The target is an HTH arsR-type domain-containing protein from Actinomycetes.

Target sequence: MSGYAVHMASRTSTELVHPDVADLDFATVLAALGDPVRLAIVARLADADPAVGLACTTFALPVSKSTQSGHFRTLREAGIIRQRDEGTRRYNSLRRTDLDARFPGLLTLAIPQGRKVIENWCER

Starting binder sequence: MLLEELLEIVKKYGPDRKKLIEALKELKKALGLELIEEDIDEDEGYLDVFFEYEGEEWALEARIVNVNGEPKLMASIYDWDDQ

The two are predicted to dock like this:
């Protein structure tokens, strides 16, 4: 397989649409963060290497695939995460620099709350 | 090839939210027992299906977005289990 790409993924991958930094809306971002699963996603991404991001399967979320996909779509469209498709994999990264520039202090408050959600899942 | 066929099914209906249910019906017929899960919302303009292919779980995600005031269909297939 080395040297071969998945032909279908290469031809059919399209760039996902993300809002420009100037278009980020505070109410939209707050609504997107108003969910424990989405807060947990943000917290996990905050600990990842932003140059690499995290693949969807790395998130051990206690929800169905369709629910997980919906959460990522909400975060992407709010401008909280950036998604990129490379070959057959989709990677997610936190738009920390953009959010810190537009809404200083927001992630400082949100990330610890998401970590608490993750801790509650692991205690089970 | 099945992955190209699935994307062609979605693209055939174009960026028309009212036809997402018809696209889903065709996708379900093409996938048969390989279909794991689906999610559709005509009002939000998306259609997602999750399916088994070559021993891995995959996702097809389609979304109708406005680009410069025109509706566009954006669709992709990616390996959900890509480990």
């Amino acid at each position: 397989m080395s040297g071969y790409a998945v032909h279908m993924a290469s031809r059919t991958s399209t760039e996902l649409v993300h809002p420009d930094v100037a278009d980020l809306d505070f109410a939209t971002v707050l609504a997107a963060l108003g969910d424990p699963v989405r807060l947990a996603i943000v917290a996990r991404l905050a600990d990842a290497d932003p140059a690499v991001g995290l693949a969807c399967t790395t998130f051990a979320l206690p929800v169905s695939k369709s629910t997980q996909s919906g959460h990522f779509r909400t975060l992407r469209e709010a401008g909280i995460i950036r998604q990129r498709d490379e070959g057959t994999r989709r990677y997610n990264s936190l738009r920390r620099t953009d959010l810190d520039a537009r809404f200083p202090g927001l992630l400082t408050l949100a990330i610890p709350q998401g970590r608490k959600v993750i801790e509650n899942w692991c205690e089970r | 090839m099945l992955l190209e066929e699935l994307l062609e099914i979605v693209k055939k209906y174009g960026p028309d939210r009212k036809k997402l249910i018809e696209a889903l019906k065709e996708l379900k017929k093409a996938l048969g027992l390989e279909l794991i899960e689906e999610d559709i919302d005509e009002d939000e303009g998306y259609l997602d299906v999750f399916f088994e292919y070559e021993g891995e779980e995959w996702a097809l995600e389609a979304r109708i977005v406005n680009v410069n005031g025109e509706p566009k269909l954006m669709a992709s297939i990616y390996d959900w289990d890509d480990q």

All structures and outcomes here are computed predictions, and none has been tested by experiment.

## Trial 1: Trp80Asp

Trp80Asp makes predicted binding weaker. In the starting design, our first template, Trp80 sits in a binder loop and lies against the target's Lys65 and Gln68. With aspartate there, the binder cannot be placed reliably on the target. A negative charge might seem a good partner for lysine, but the broad indole ring probably offers a surface that a short carboxylate cannot replace.

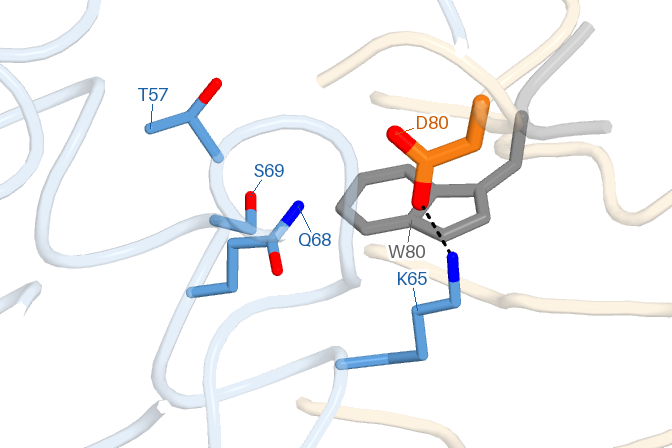
Trp80Asp beside target Thr57, Lys65, Gln68 and Ser69, with the old side chain in gray, the new one in orange and target residues in blue. Dashes in these pictures mark polar contacts in a single prediction; only those that persist from model to model count as bonds in the text.

## Trial 2: Ile40Val

Predicted engagement of the target by the Ile40Val variant intensifies greatly. Position 40, in the binder's first strand, makes no lasting target contact with either side chain. The gain appears elsewhere, as binder Met74 settles against target Leu16 and Val17. Removing one carbon may let the sheet sit differently, though the contacts do not show how. The variant becomes the template.

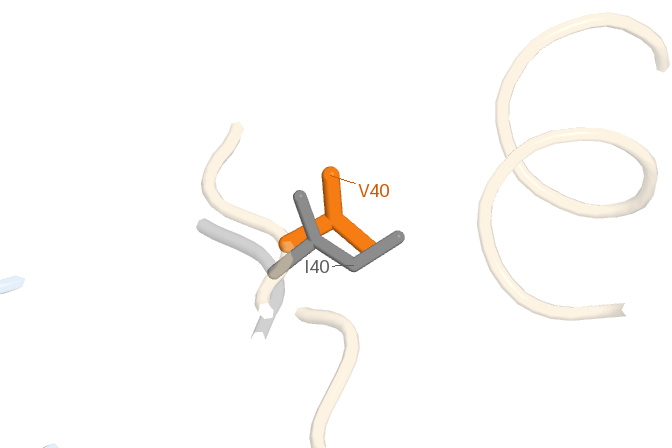
Ile40Val, with no target residue near enough to be drawn.

## Trial 3: Asp79Gln

Of the two, the template and the Asp79Gln variant, the better predicted binder is the template. Asp79, in the binder's fourth strand, pairs backbone to backbone with target Thr88. Glutamine keeps this bond and adds both another hydrogen bond and packing against Thr88, while binder Asp81 gains a salt bridge to target Arg89.

However, the binder shifts. Its Glu4 loses a salt bridge to target Arg11, and its Leu7 and Met74 leave target Thr12 and Leu16, respectively. These losses apparently outweigh the local gains.

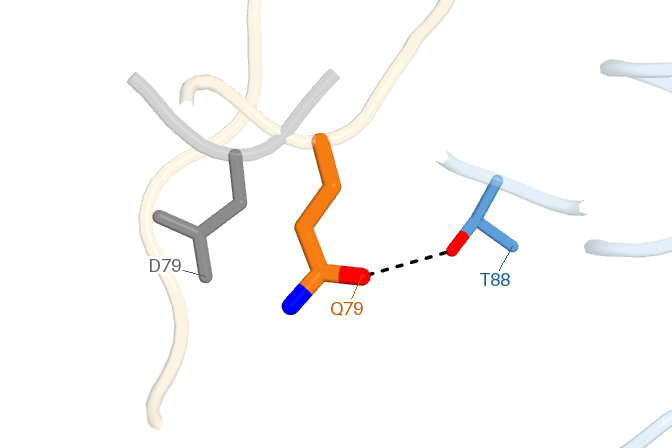
Asp79Gln beside target Thr88.

## Trial 4: Trp80His

When it comes to Trp80His, predicted binding gets worse. Histidine still rests on target Lys65 but no longer reaches Gln68. The binder moves, its Glu4 and Leu7 lose their contacts, and its Asp82 gives up a salt bridge to target Arg89. Together with the aspartate result, this suggests that position 80 needs the full breadth of tryptophan.

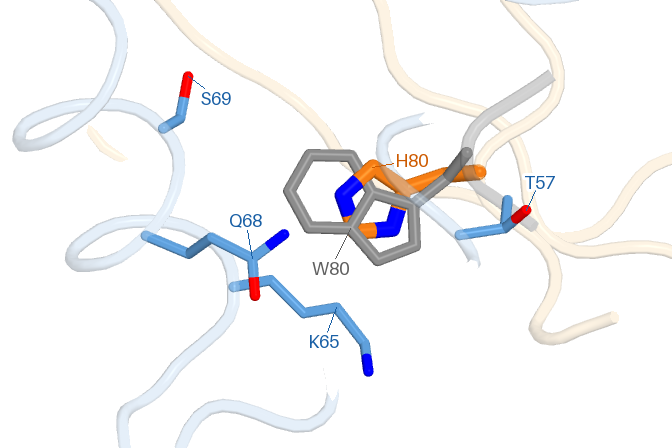
Trp80His beside target Thr57, Lys65, Gln68 and Ser69.

## Trial 5: Asp79Asn

Asp79Asn makes predicted binding much weaker. Asparagine preserves the backbone bond to target Thr88 and adds packing there, yet the binder shifts and its Glu4, Leu7 and Met74 lose the same contacts as with glutamine. Both amides remove a negative charge, and asparagine does so with almost no change in size. The charge may therefore help position this strand near target Arg89 and Arg90, although Asp79 shows no salt bridge of its own.

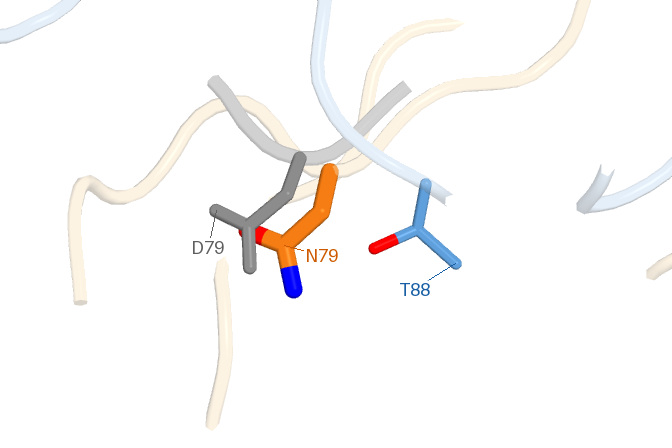
Asp79Asn beside target Thr88.

## Trial 6: Phe50Leu and Gln83Met

Predicted engagement by the variant carrying Phe50Leu and Gln83Met wanes sharply. In the template, Phe50 of the second strand lies against target Lys65 and Ser66, while the binder's terminal Gln83 only grazes a patch that includes target Ala55, Phe72 and Arg90. The variant has no dependable placement on the target. Losing the aromatic ring is a plausible cause, but this trial cannot separate the two substitutions.

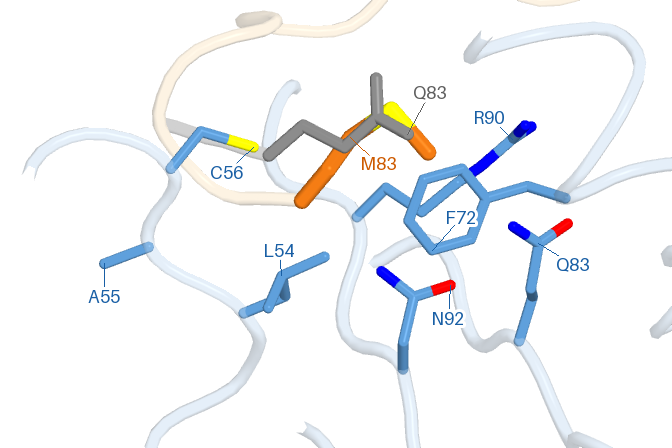
Gln83Met near target residues including Ala55, Thr57's neighbor Cys56, Phe72, Arg90 and Asn92.

## Trial 7: Pro15Gly

Between the template and the Pro15Gly variant, the template is predicted to bind far better. Neither residue at this binder loop position holds a contact with the target. Even so, the binder shifts: Leu7 trades target Thr12 for Ser10, Glu4 loses its salt bridge, and Tyr46 leaves target Arg73. Proline restrains a backbone and glycine frees it, so a looser loop may hold the first helix less well.

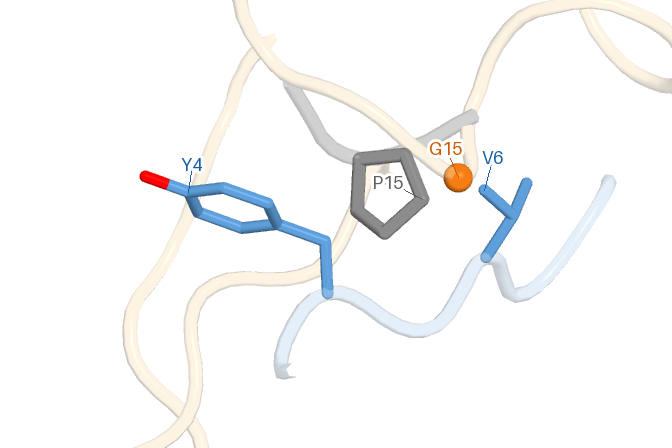
Pro15Gly near target Tyr4 and Val6, with the old binder overlaid on the new pose.

## Trial 8: Glu8Arg and Lys11Arg

With Glu8Arg and Lys11Arg together, predicted binding stays about where it was. Both positions lie in the binder's first helix and have no persistent target contact in the template. Afterward, the arginine at 8 still has none, and the one at 11 merely brushes target Thr14. Even a charge reversal seems tolerated at this margin of the interface. The template is kept.

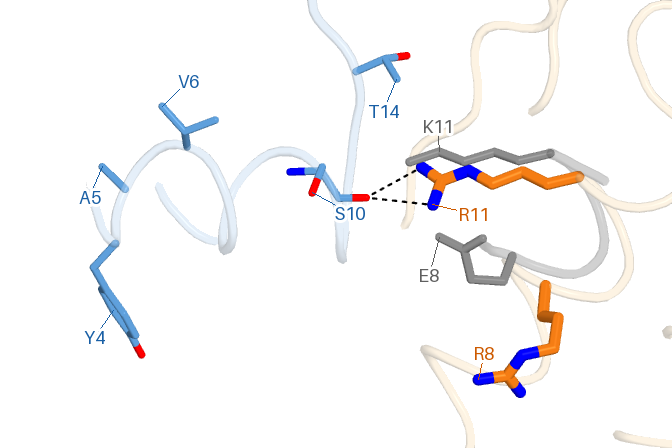
Glu8Arg and Lys11Arg near target Tyr4, Ala5, Val6, Ser10 and Thr14.

## Trial 9: Glu61Gln

Glu61Gln makes predicted binding much weaker. Glu61, in the binder's third strand, forms a hydrogen bond with target Ser69 and a salt bridge with target Arg90. Glutamine hydrogen-bonds to both but cannot form the ion pair, and binder Glu4 and Leu7 also lose their contacts. Since the shape hardly changes, negative charge is probably what this site requires.

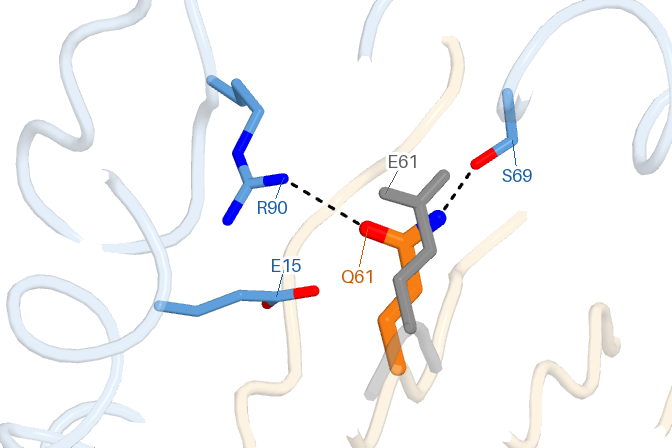
Glu61Gln beside target Glu15, Ser69 and Arg90.

## Trial 10: Lys11Glu

Predicted engagement by the Lys11Glu variant persists essentially unchanged. Where the lysine has no regular partner, glutamate makes only glancing contact with target Arg11 and Thr12, without a salt bridge. Binder position 11 has now accepted either charge, which suggests that it contributes little. The template stays.

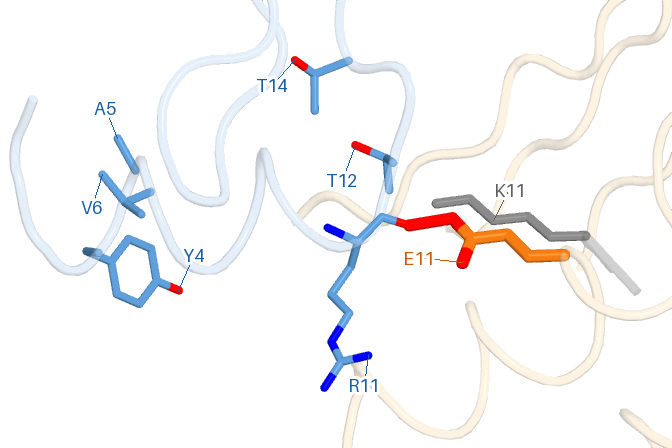
Lys11Glu near target residues including Arg11, Thr12 and Thr14.

## Trial 11: Phe50Met

Of the template and the Phe50Met variant, the better predicted binder is the template, by a wide margin. Phenylalanine covers target Lys65 and Ser66, whereas the methionine variant finds no reliable binding position. This time position 50 changes alone. Hydrophobicity is evidently not enough, and a flexible chain probably cannot reproduce the ring's flat, rigid face.

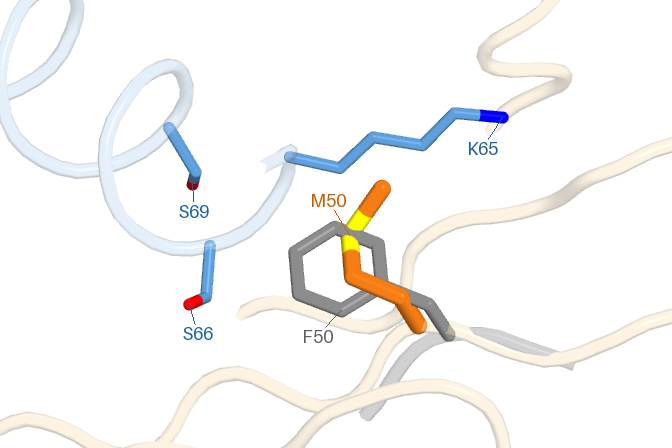
Phe50Met beside target Lys65, Ser66 and Ser69.

## Trial 12: Ser76Ile

As for Ser76Ile, predicted binding gets far worse. The small Ser76, in the binder's fourth strand, hydrogen-bonds to target Asp85 and Arg90. With isoleucine, the arrangement of the complex becomes uncertain. The substitution removes the hydroxyl and puts nonpolar bulk beside two charged groups, and either change could be responsible.

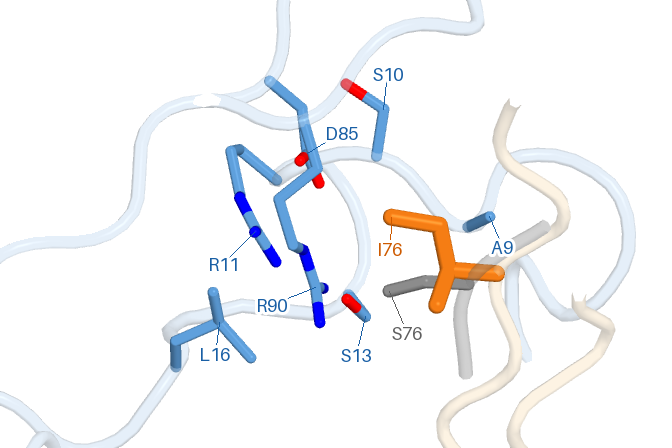
Ser76Ile among target residues including Ser13, Leu16, Asp85 and Arg90.

## Trial 13: Met74Lys

Met74Lys makes predicted binding much weaker. Lysine abandons the methionine's packing against target Leu16 and Val17 and instead forms a salt bridge with target Glu15. Binder Leu7 also loses target Thr12, although binder Arg63 no longer sits near the like-charged target Arg76. An ion pair seems poor compensation for uncovering a hydrophobic patch.

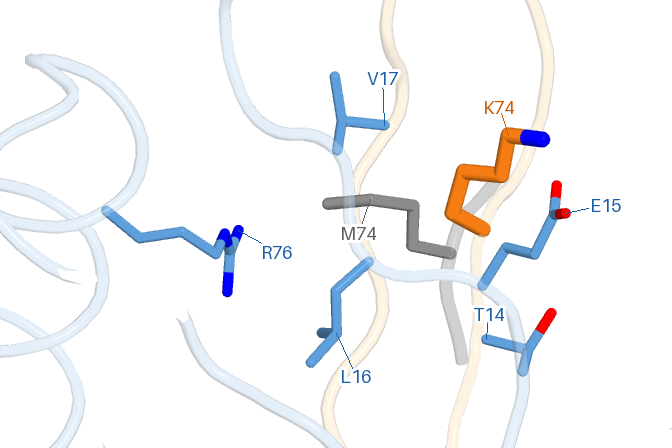
Met74Lys beside target Thr14, Glu15, Leu16, Val17 and Arg76.

## Trial 14: Tyr46Trp and Pro71His

Predicted engagement by the variant with Tyr46Trp and Pro71His falls steeply. In the second strand, tryptophan lies against target Arg73 as tyrosine does, while position 71, in the fourth strand, has no stable target contact before or after. The binder shifts, gaining packing between its Lys11 and target Ala9 and a hydrogen bond between its Asp39 and target Ser66. It loses the Glu4 salt bridge and the contact of Met74 with target Leu16. Either the larger ring or the missing proline could be the cause.

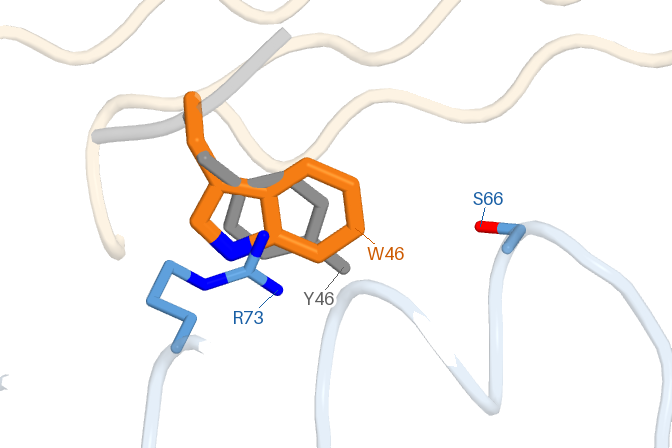
Tyr46Trp beside target Ser66 and Arg73.

## Trial 15: Phe50Ile

Comparing the template with the Phe50Ile variant, the template is predicted to bind much better. Once the ring against target Lys65 and Ser66 is gone, the binder again cannot be positioned with confidence. Isoleucine, methionine and leucine (the last with a second substitution) all give this result, pointing to a need for aromatic shape at position 50.

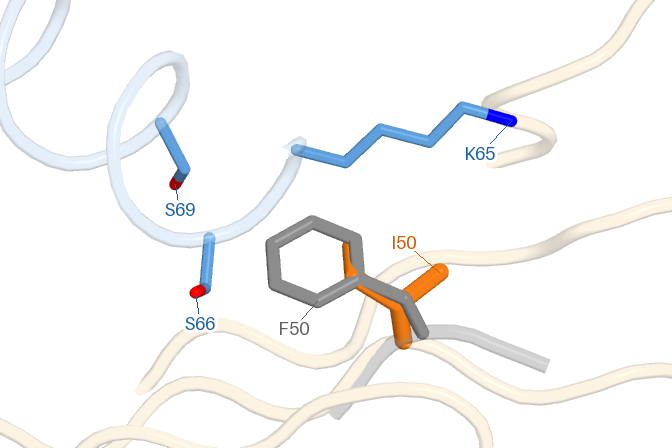
Phe50Ile beside target Lys65, Ser66 and Ser69.

## Trial 16: Arg63Val

When it comes to Arg63Val, predicted binding gets better. Arg63, in the binder's third strand, forms a salt bridge with target Glu77 and leans on target Arg73, but this puts its positive charge close to both Arg73 and Arg76. Valine only skims these three residues, and binder Met74 gains packing against Arg76. Relief of repulsion is probably worth more than the lost salt bridge, and valine also suits a strand. The variant becomes the template.

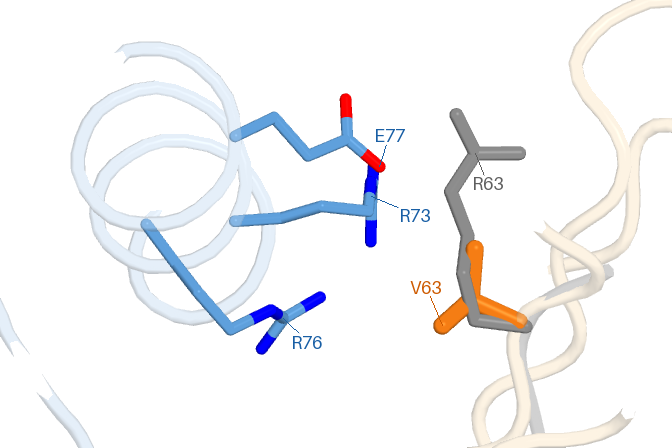
Arg63Val beside target Arg73, Arg76 and Glu77.

## Trial 17: Asp39Lys and Trp58Tyr

Asp39Lys and Trp58Tyr together make predicted binding stronger. Each new residue keeps its predecessor's packing: Lys39, in the first strand, against target Ser66, and Tyr58, in the third, against target Thr88. The differences arise nearby. Binder Asp48 gains a hydrogen bond to target Ser69, while binder Glu61 gives up its own bond to Ser69 and adds salt bridges to target Arg73 and Arg76. This better pairing of charges may explain the gain, but neither substitution can be credited alone. Both are carried forward.

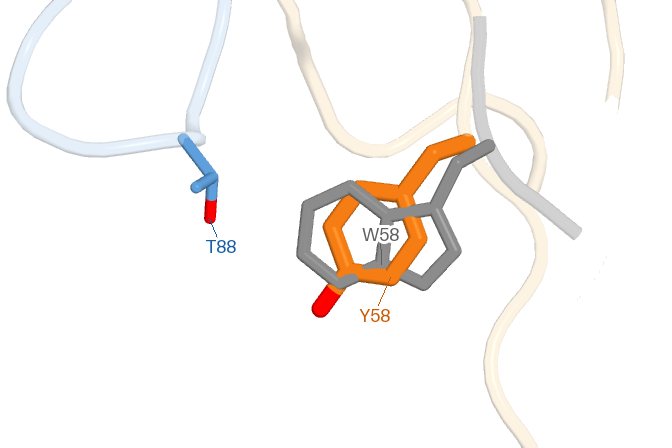
Trp58Tyr beside target Thr88.

## What the target wants

The best design carries Asp39Lys, Ile40Val, Trp58Tyr and Arg63Val. It is predicted to bind far better than the starting design, with a confidently modelled interface.

Final binder sequence: MLLEELLEIVKKYGPDRKKLIEALKELKKALGLELIEEKVDEDEGYLDVFFEYEGEEYALEAVIVNVNGEPKLMASIYDWDDQ

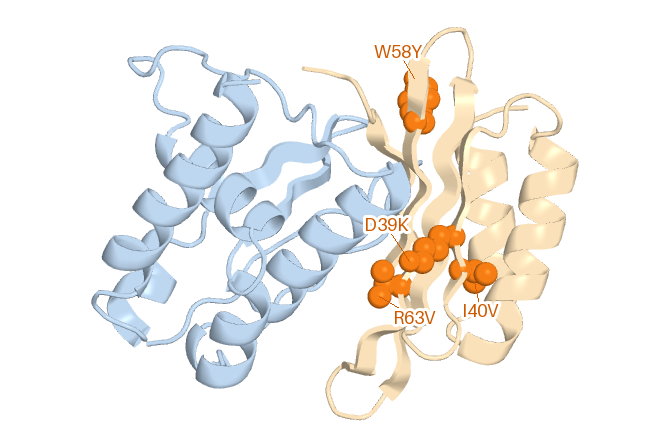
The final complex, with the target in pale blue, the binder in pale orange and side chains that differ from the start as orange spheres.

The predictions favor a binder that meets the target's positive charges with acids. Binder Glu61 is central, pairing with Arg73, Arg76 and Arg90. Binder Glu4, Asp48, Glu57 and Asp82 pair with target Arg11, Arg73, Lys65 and Arg89, respectively. Aspartate is also preferred at binder position 79, whose backbone bonds to target Thr88, and a small neutral residue does better than arginine at 63.

They also favor the binder's aromatic Phe50 and Trp80 around target Lys65, its hydrophobic Met74 against target Leu16 and Val17, and its small polar Ser76 beside target Asp85 and Arg90. Away from the interface, Val40 and Pro15 are preferred, while binder position 11 tolerates either charge.

What the predictions disfavor is replacing the rings at 50 and 80 with smaller or aliphatic groups, neutralizing the acids at 61 and 79, or putting positive charge at 74 or nonpolar bulk at 76. Be wary, too, of a new local contact that comes at the cost of the first helix's hold on target Arg11 and Thr12, a loss that accompanies many of the weaker predictions.